The target is a cytoplasmic protein from Betaproteobacteria.

Target sequence: MKPSYVVLKNNHYTSDKFRSDYVSGEALYSEIGLDQAALIKQNSGYVNTCATRMSLALIKSGVPIHGRLKVKNGKYKGRTVEPGAKLLADQLASPHALGKPQIFKATDAPAKLTGKKGVVFFWKIDGYGGGHIDVIETTNSTQVCNSACYFSAKEVWFWPLD

Starting binder sequence: RSIEDLKEFIRELAKDDPELKRKAFQFLKDSGGNAMLTIIMLLEDAKTREDYERIKQFQREFFQ

The two are predicted to dock like this:
């Protein structure tokens, strides 16, 4: 069952360092019993935390997900998180997760997202081999992501939430 | 927009801060020359809101 937007948003840690509700990547990984610095040393891609933040938010919101990293501490010990944004987005497209997303070009985003809120995935960002997954809402007719929006991406995937 | 634009941004950002310059070029090396990952490392390292917002503005321009 899809979570409400408010439930998912409240469980989603922002990576925007100067917000009062910021949670660092180090603290994020420590919550699930992992050492981000050690992971980054093995693969610098772990500097990008967006998929792990979304994975944990989904778990906390009661959405079953699985991934390549085991949660080793805390309430959700034994569950798994997916640190890769594309792999997480592909999984969320399943009928058992969030279902089929709306997929459109970034130039269509104002028309497609006005008045909407939910999960967003930015794919095919020029000069980057990964993607960005976040929660998004409209505030004062402007689309606002909890951490960052990348409307330069060639594909935008969107799952509306109530 | 190119990796040379990122290097020039680093030089200007850290023009009066040799330790930041050294660290920023180490981020570029650690990321294997990946601009997005280097910029994320710079954002995480920023000590002031002013520097953070300068790096975010560069990120927006770089990927536009």
């Amino acid at each position: 069952m899809k979570p409400s937007y408010v439930v998912l948003k409240n469980n989603h840690y922002t990576s925007d360092k100067f917000r009062s509700d910021y949670v660092s990547g180090e603290a994020l990984y420590s919550e699930i019993g992992l050492d981000q610095a050690a992971l980054i040393k093995q693969n610098s891609g772990y500097v990008n935390t967006c998929a792990t933040r979304m994975s944990l938010a989904l778990i906390k919101s009661g959405v079953p997900i699985h991934g390549r990293l085991k949660v080793k501490n805390g309430k959700y010990k034994g569950r798994t998180v997916e640190p890769g944004a594309k792999l997480l987005a592909d999984q969320l497209a399943s009928p058992h997760a969030l279902g089929k997303p709306q997929i459109f070009k970034a130039t269509d985003a104002p028309a497609k997202l006005t008045g909407k809120k939910g999960v967003v995935f930015f794919w095919k960002i020029d000069g980057y081999g990964g993607g960005h997954i976040d929660v998004i809402e409209t505030t004062n007719s402007t689309q606002v992501c909890n951490s960052a929006c990348y409307f330069s991406a060639k594909e935008v995937w969107f799952w509306p939430l109530d | 927009r190119s990796i040379e634009d990122l290097k020039e941004f680093i030089r200007e950002l850290a023009k009066d801060d040799p330790e930041l310059k050294r660290k920023a070029f180490q981020f570029l090396k650690d990321s294997g020359g990946n601009a997005m990952l280097t910029i994320i490392m710079l954002l995480e390292d920023a000590k002031t809101r002013e520097d953070y917002e300068r790096i975010k503005q560069f990120q927006r321009e770089f990927f536009q």

All structures and binding outcomes described here are computed rather than measured.

## Round 1

The starting binder, the first parent, receives Ala46Trp/Thr48Phe/Phe63Tyr. In a binder loop, the Ala46 backbone hydrogen-bonds to target Lys17 and Thr48 grazes target Phe18. In helix 4, Phe63 meets target Ile125, Asp126, Gly127 and Ser152.

Predicted affinity is much lower, and no reliable binding mode emerges. The loop may lack room for aromatic rings, but the individual effects cannot be separated.

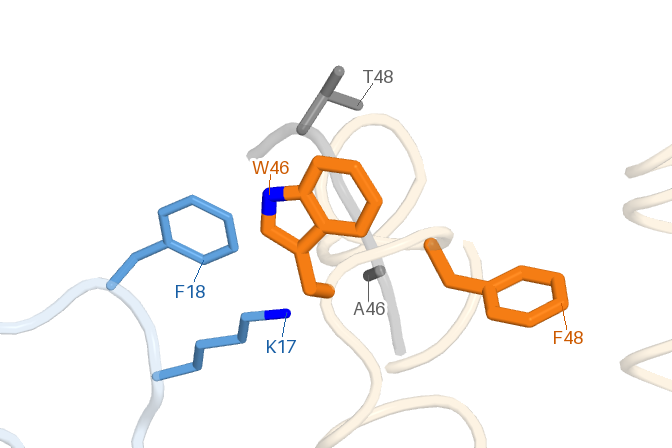
Ala46Trp/Thr48Phe overlaid on the parent's pose near target Lys17 and Phe18, with old side chains gray, new ones orange and target residues blue. Dashes in these pictures mark polar contacts in a single prediction; only those that persist from model to model count as bonds in the text.

## Round 2

Met36Glu/Met41Tyr/Gln59Gly alters two binder helices. In helix 3, Met36 rests on target Tyr128 and Tyr150, and Met41 on target Val47. In helix 4, Gln59 hydrogen-bonds to target Tyr150.

The variant is predicted to bind more tightly and becomes the parent. Glu36 forms a salt bridge with target Lys124, Tyr41 keeps the Val47 contact, and Gly59 only brushes Tyr150. The binder also shifts, bringing its Phe27 against target Ser44 and Val47, which may contribute to the gain.

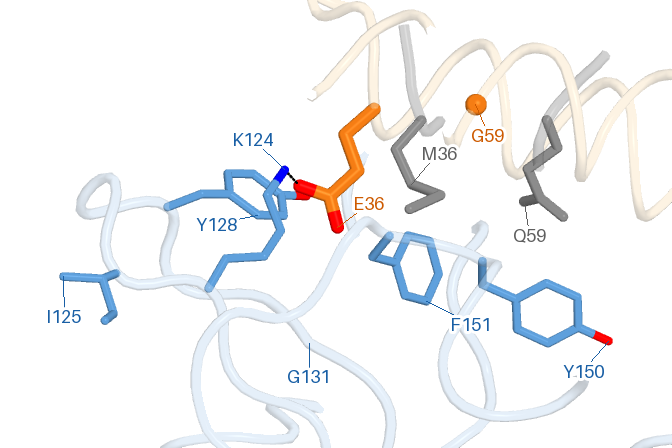
Met36Glu/Gln59Gly near target Lys124, Tyr128, Tyr150 and Phe151.

## Round 3

Glu36Met restores the binder's original residue, replacing a glutamate that pairs with target Lys124 and lies against Tyr128 and Phe151.

The reversion outperforms the parent in silico and is kept. Met36 retains both aromatic contacts without the salt bridge, suggesting that this surface prefers a nonpolar partner. Round 2 therefore probably succeeded despite its glutamate.

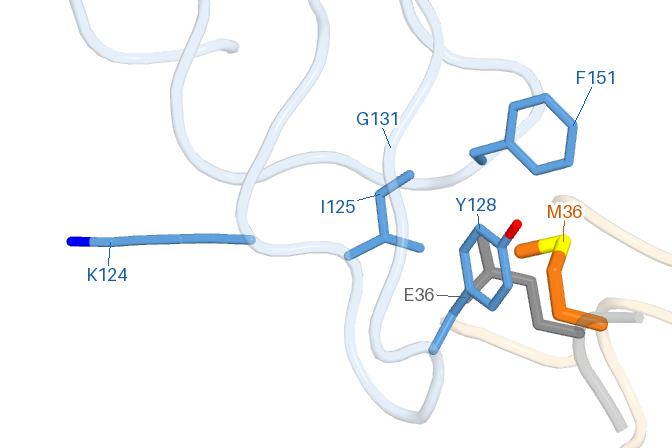
Glu36Met beside target Lys124, Tyr128 and Phe151.

## Round 4

Next comes Ile40Val/Ala46Val/Gly59Asn. Binder Ile40, in helix 3, sits against target Val47 and Asn48, while Ala46 bonds to target Lys17 and Gly59 skims target Tyr150.

Predicted affinity falls sharply. Both valines keep the old contacts, but the binder shifts and Asn59 lies loosely by target Ala148 and Cys149. These contacts do not identify a cause.

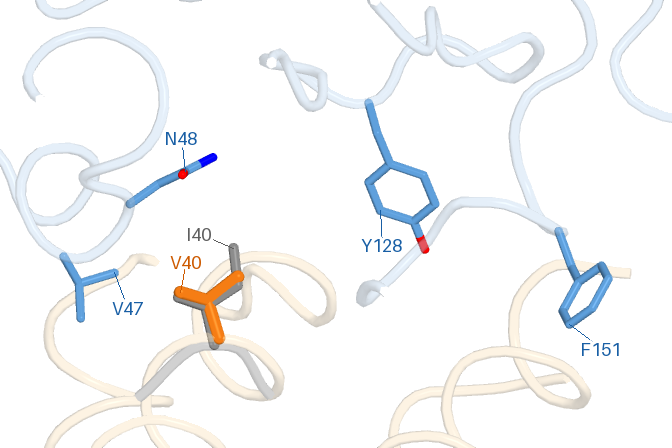
Ile40Val facing target Val47, Asn48, Tyr128 and Phe151.

## Round 5

Phe63Gln replaces a ring near the binder's C-terminus that lies against target Gly127.

This variant is predicted to bind much more weakly, even though Gln63 hydrogen-bonds to target Ser152 and the Asp126 backbone. Polar groups must shed water to bond with each other, so the new bonds probably repay little of the lost nonpolar packing.

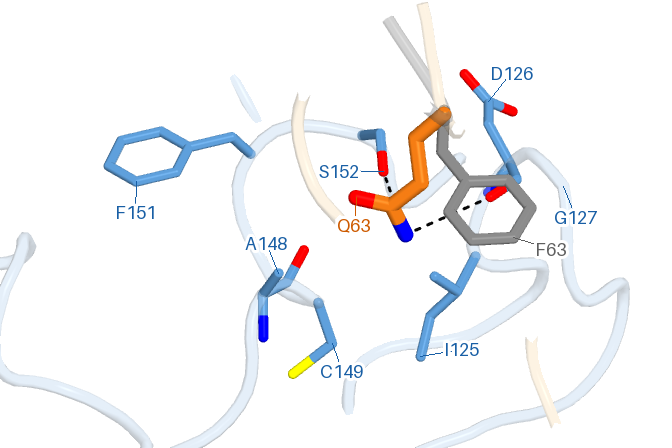
Phe63Gln near target Asp126, Gly127 and Ser152.

## Round 6

Phe27Arg/Gly59Ser/Arg60Gln spans binder helices 2 and 4. Phe27 covers target Ser44 and Val47, Gly59 lies near target Tyr150, and Arg60 leans on target Cys149 and Tyr150.

In silico, the combination underperforms by a wide margin and has no dependable pose. Placing a charge against target Val47 may be costly, though that substitution is not tested alone.

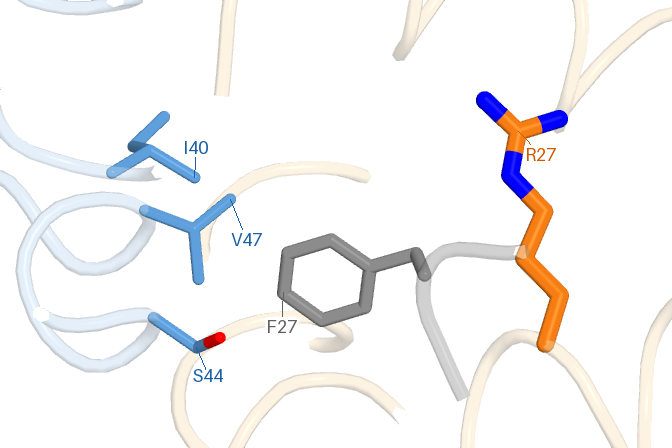
Phe27Arg overlaid on the parent's pose, with target Ile40, Ser44 and Val47.

## Round 7

Arg49Trp changes a helix 4 residue that forms a salt bridge with target Asp16 and lies along Phe18.

Predicted affinity is lower, so arginine stays. Trp49 still meets Phe18 but cannot form the salt bridge, suggesting that the position benefits from a polar tip as well as packing.

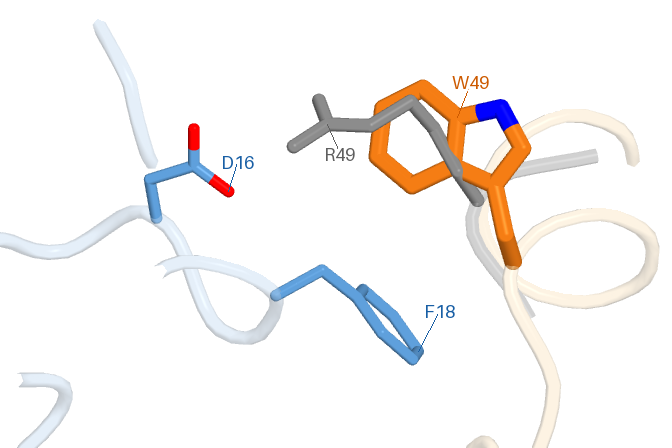
Arg49Trp beside target Asp16 and Phe18.

## Round 8

Gly59Lys adds a long side chain where binder helix 4 hardly reaches target Tyr150.

Predicted affinity is higher, and this variant becomes the parent. Lys59 lies against Tyr150 and hydrogen-bonds to it, while binder Tyr52 gains contact with target Asp16. Lysine's reach probably explains the gain, and replacing glycine may also steady the helix.

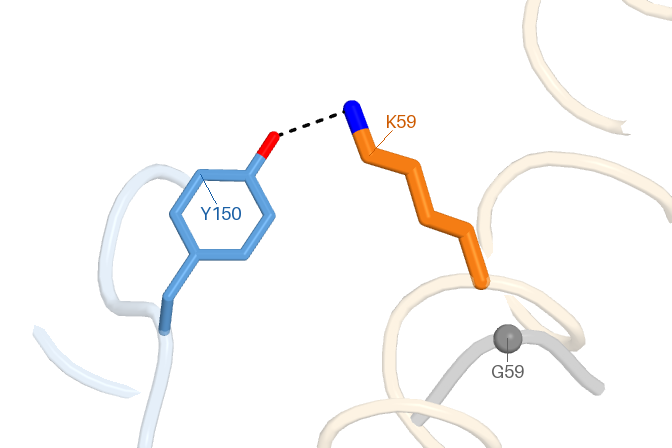
Gly59Lys next to target Tyr150.

## Round 9

The substitutions are Leu37Ile/Tyr41Phe/Tyr52Asn. Binder Leu37 contacts target Gly45, Val47 and Tyr128, and Tyr41 also meets Val47. Tyr52, in helix 4, spans target Asp16, Lys17 and Phe18 and hydrogen-bonds to the Lys17 backbone.

The result is predicted to bind far more weakly. Ile37 stays engaged, but Phe41 only grazes Val47 and Asn52 retains just Phe18. Losing the broad contact of Tyr52 is a plausible but unisolated cause.

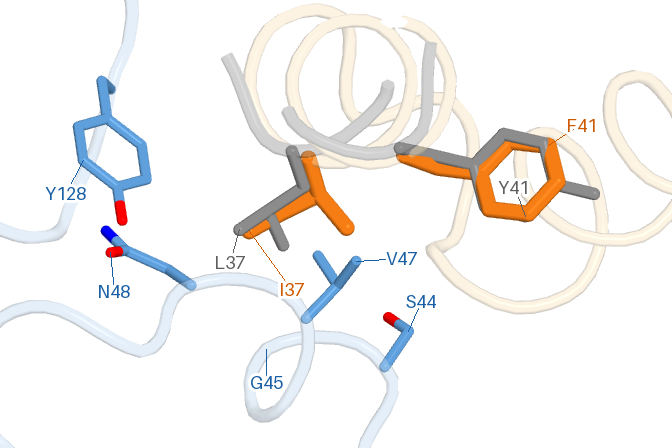
Leu37Ile/Tyr41Phe near target Ser44, Gly45, Val47 and Tyr128.

## Round 10

Asn34Asp/Tyr41Ile/Lys59Ala changes a binder loop residue that touches target Tyr128, along with the partners of target Val47 and Tyr150.

The variant underperforms heavily in silico. Asp34 loosens from Tyr128, Ile41 stays on Val47, and Ala59 meets target Ala148 instead of Tyr150. Given round 8, removing the lysine probably accounts for part of the loss.

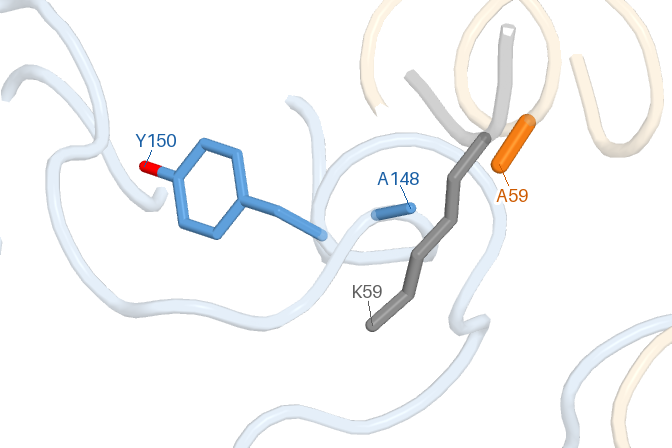
Lys59Ala with target Ala148 and Tyr150.

## Round 11

Tyr41Leu exchanges the binder ring on target Val47 for a branched aliphatic side chain.

Weaker binding is predicted. Leu41 still touches Val47, but binder Phe27 leaves target Ser44 and Val47, and Leu37 leaves target Gly45. Tyrosine may thus help hold its neighbors in place.

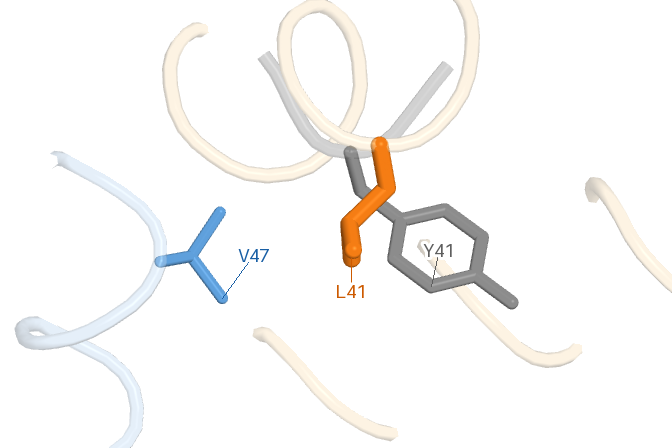
Tyr41Leu beside target Val47.

## Round 12

Phe27Leu/Asp30Trp/Met36Leu involves binder helices 2 and 3. Phe27 rests on target Ser44 and Val47, Asp30 brushes Ser44, and Met36 contacts target Tyr128 and Tyr150.

Predicted affinity is far lower. With no trustworthy pose to inspect, lost packing cannot be distinguished from crowding by the tryptophan.

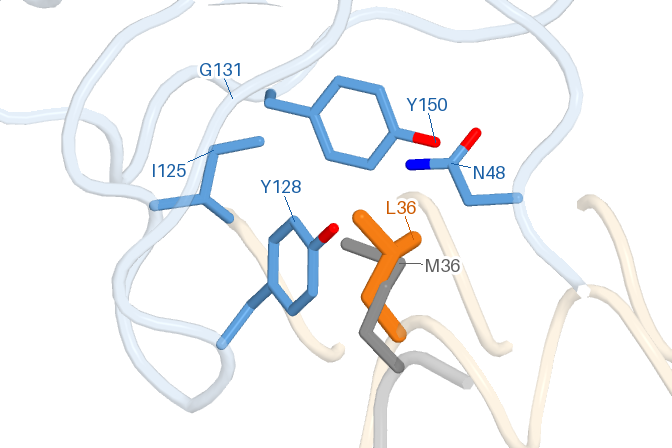
Met36Leu near target Ile125, Tyr128 and Tyr150.

## Round 13

Ala46Leu enlarges the binder loop residue whose backbone hydrogen-bonds to target Lys17.

This substitution alone greatly lowers predicted affinity and leaves the binder's placement uncertain. The tryptophan and valine variants also fare poorly, so the loop probably needs a small residue here.

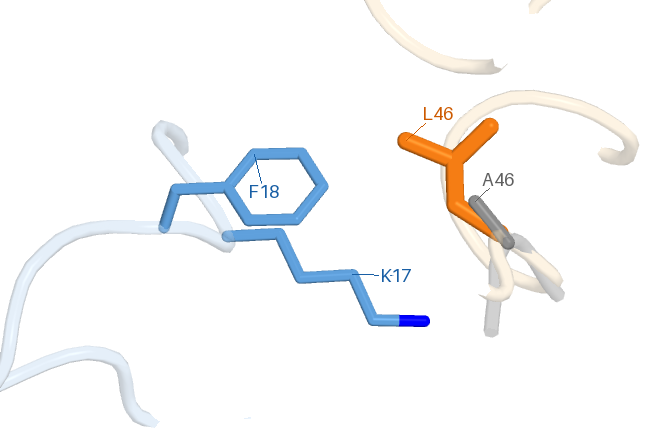
Ala46Leu by target Lys17 and Phe18.

## Round 14

In the same loop, Thr48Tyr replaces a residue in only glancing contact with target Phe18.

The variant is predicted to bind much more weakly, and no convincing complex forms. Tyrosine may crowd the target or disturb the turn into helix 4. A residue can evidently matter while making little contact.

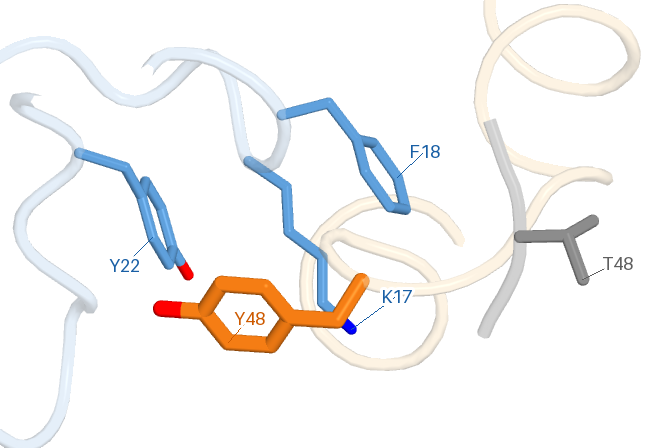
Thr48Tyr overlaid on the parent's pose near target Lys17, Phe18 and Tyr22.

## Round 15

Leu37Thr/Asp45Gln/Phe63Ser follows. Binder Leu37 nestles against target Gly45, Val47 and Tyr128, Asp45 grazes target Lys17, and Phe63 now rests on target Ile125.

In silico, the variant falls far short of the parent. Thr37 contacts only target Ser44, Gln45 remains peripheral, and Ser63 hydrogen-bonds to target Ser152. As in round 5, polar groups seem a poor exchange for nonpolar packing.

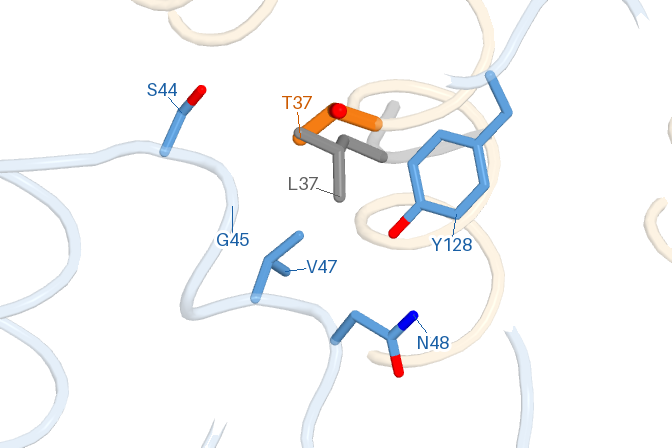
Leu37Thr near target Ser44, Gly45, Val47 and Tyr128.

## Round 16

Met36Arg introduces a positive charge where the binder meets target Tyr128 and Tyr150.

Predicted affinity drops steeply. Arg36 contacts target Ile125 and Tyr128 but loses Tyr150, and binder Leu37 parts from Tyr128. Methionine outperforms residues of either charge, probably because burying a charge here is costly.

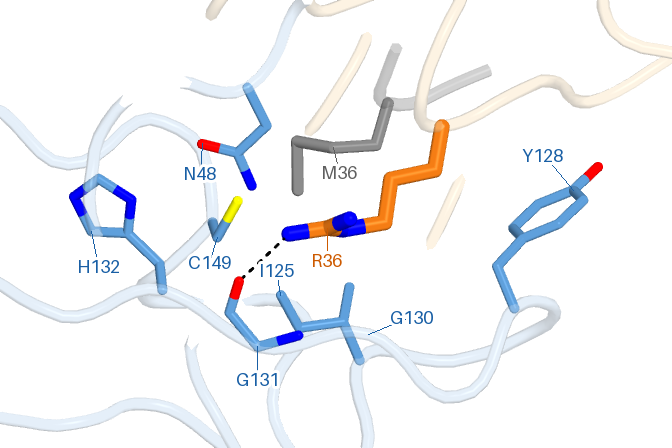
Met36Arg among target Asn48, Ile125 and Tyr128.

## Round 17

Leu37Pro alters the helix 3 residue that bridges target Gly45, Val47 and Tyr128.

The proline variant underperforms in silico. Pro37 merely skims target Ser44 and Val47. Like threonine, it appears too short to reach Tyr128.

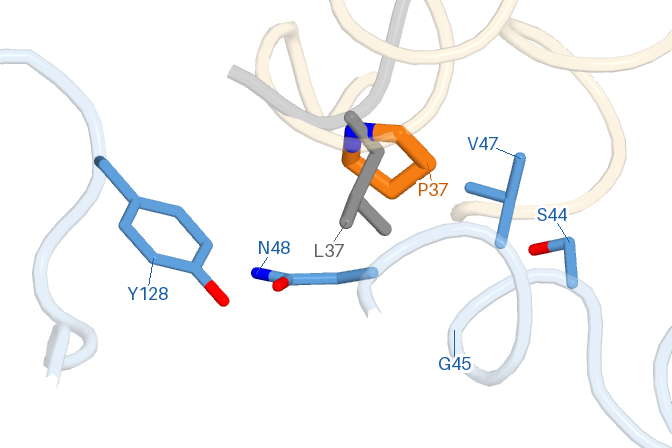
Leu37Pro facing target Ser44, Val47 and Tyr128.

## Round 18

In Met36Arg/Leu43Glu/Arg49Ile, the outgoing Met36 contacts target Tyr128 and Tyr150, Leu43 brushes target Lys17, and Arg49 lies on target Phe18 and bonds to its backbone.

Much weaker binding is predicted. Arg36 keeps only Tyr128, Glu43 stays marginal, and Ile49 touches Phe18 without the hydrogen bond. Round 16 suggests that Arg36 could suffice to explain the loss.

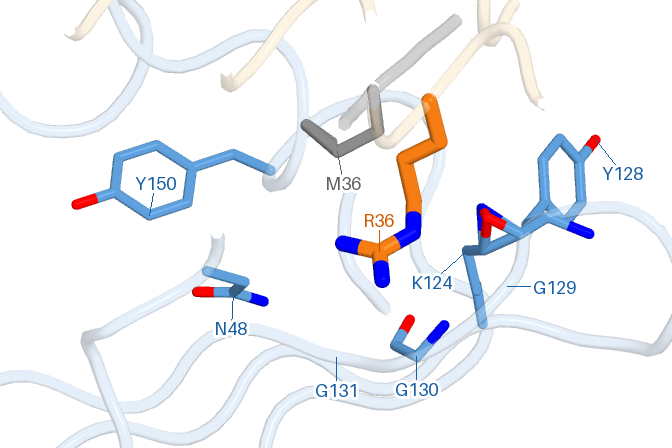
Met36Arg near target Lys124, Tyr128 and Tyr150.

## Round 19

Glu44Thr/Asp45Glu/Asp51Asn flanks the loop between binder helices 3 and 4. Glu44 hydrogen-bonds to target Tyr22 and, through its backbone, to Lys17. Asp45 grazes Lys17, and Asp51 has no consistent target contact.

Predicted affinity is higher, and all three substitutions are kept. Thr44 preserves the backbone bond but loses Tyr22, while Glu45 and Asn51 add nothing new. The contacts do not explain the gain.

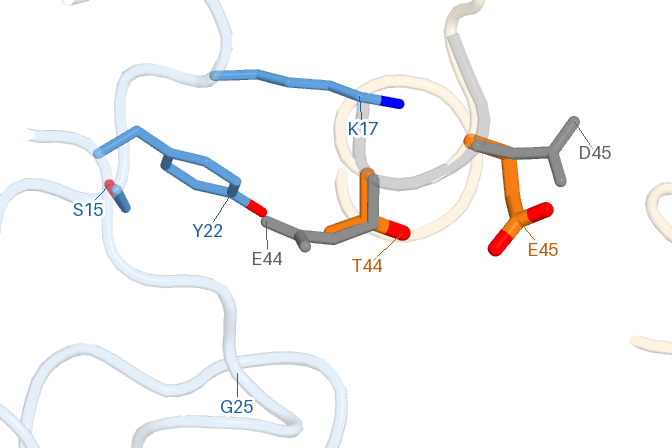
Glu44Thr/Asp45Glu near target Lys17 and Tyr22.

## The resulting design

The round 19 variant is the best overall and is predicted to bind much more tightly than the starting binder. It carries Met41Tyr/Glu44Thr/Asp45Glu/Asp51Asn/Gln59Lys.

Final binder sequence: RSIEDLKEFIRELAKDDPELKRKAFQFLKDSGGNAMLTIIYLLTEAKTRENYERIKQFKREFFQ

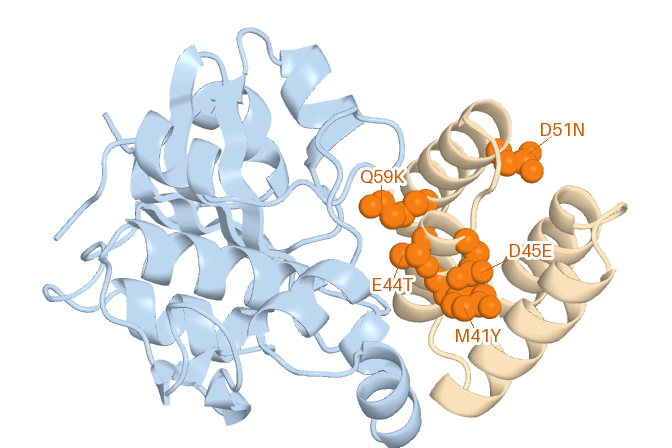
The final complex, with the target pale blue, the binder pale orange and side chains that differ from the start as orange spheres.

The predictions favor a largely nonpolar binder face against target Val47, Tyr128 and their neighbors. The clearest preferences are for flexible, uncharged Met36, a leucine's reach at position 37, and tyrosine at 41. Binder Phe27 and Ile40 complete this face, although neither is varied alone. On helix 4, the predictions favor a long hydrogen-bond donor, Lys59, against target Tyr150, and phenylalanine over a polar residue at 63.

Around target Lys17 and Phe18, the favored binder makes backbone hydrogen bonds from positions 44 and 46 and keeps Ala46 and Thr48 small. Its Arg49 and Tyr52 each combine packing with hydrogen bonding. The changes to avoid, by these predictions, are bulk at binder positions 46 and 48, charge at 36, shorter side chains at 37, and trading the ring at 63 for extra hydrogen bonds.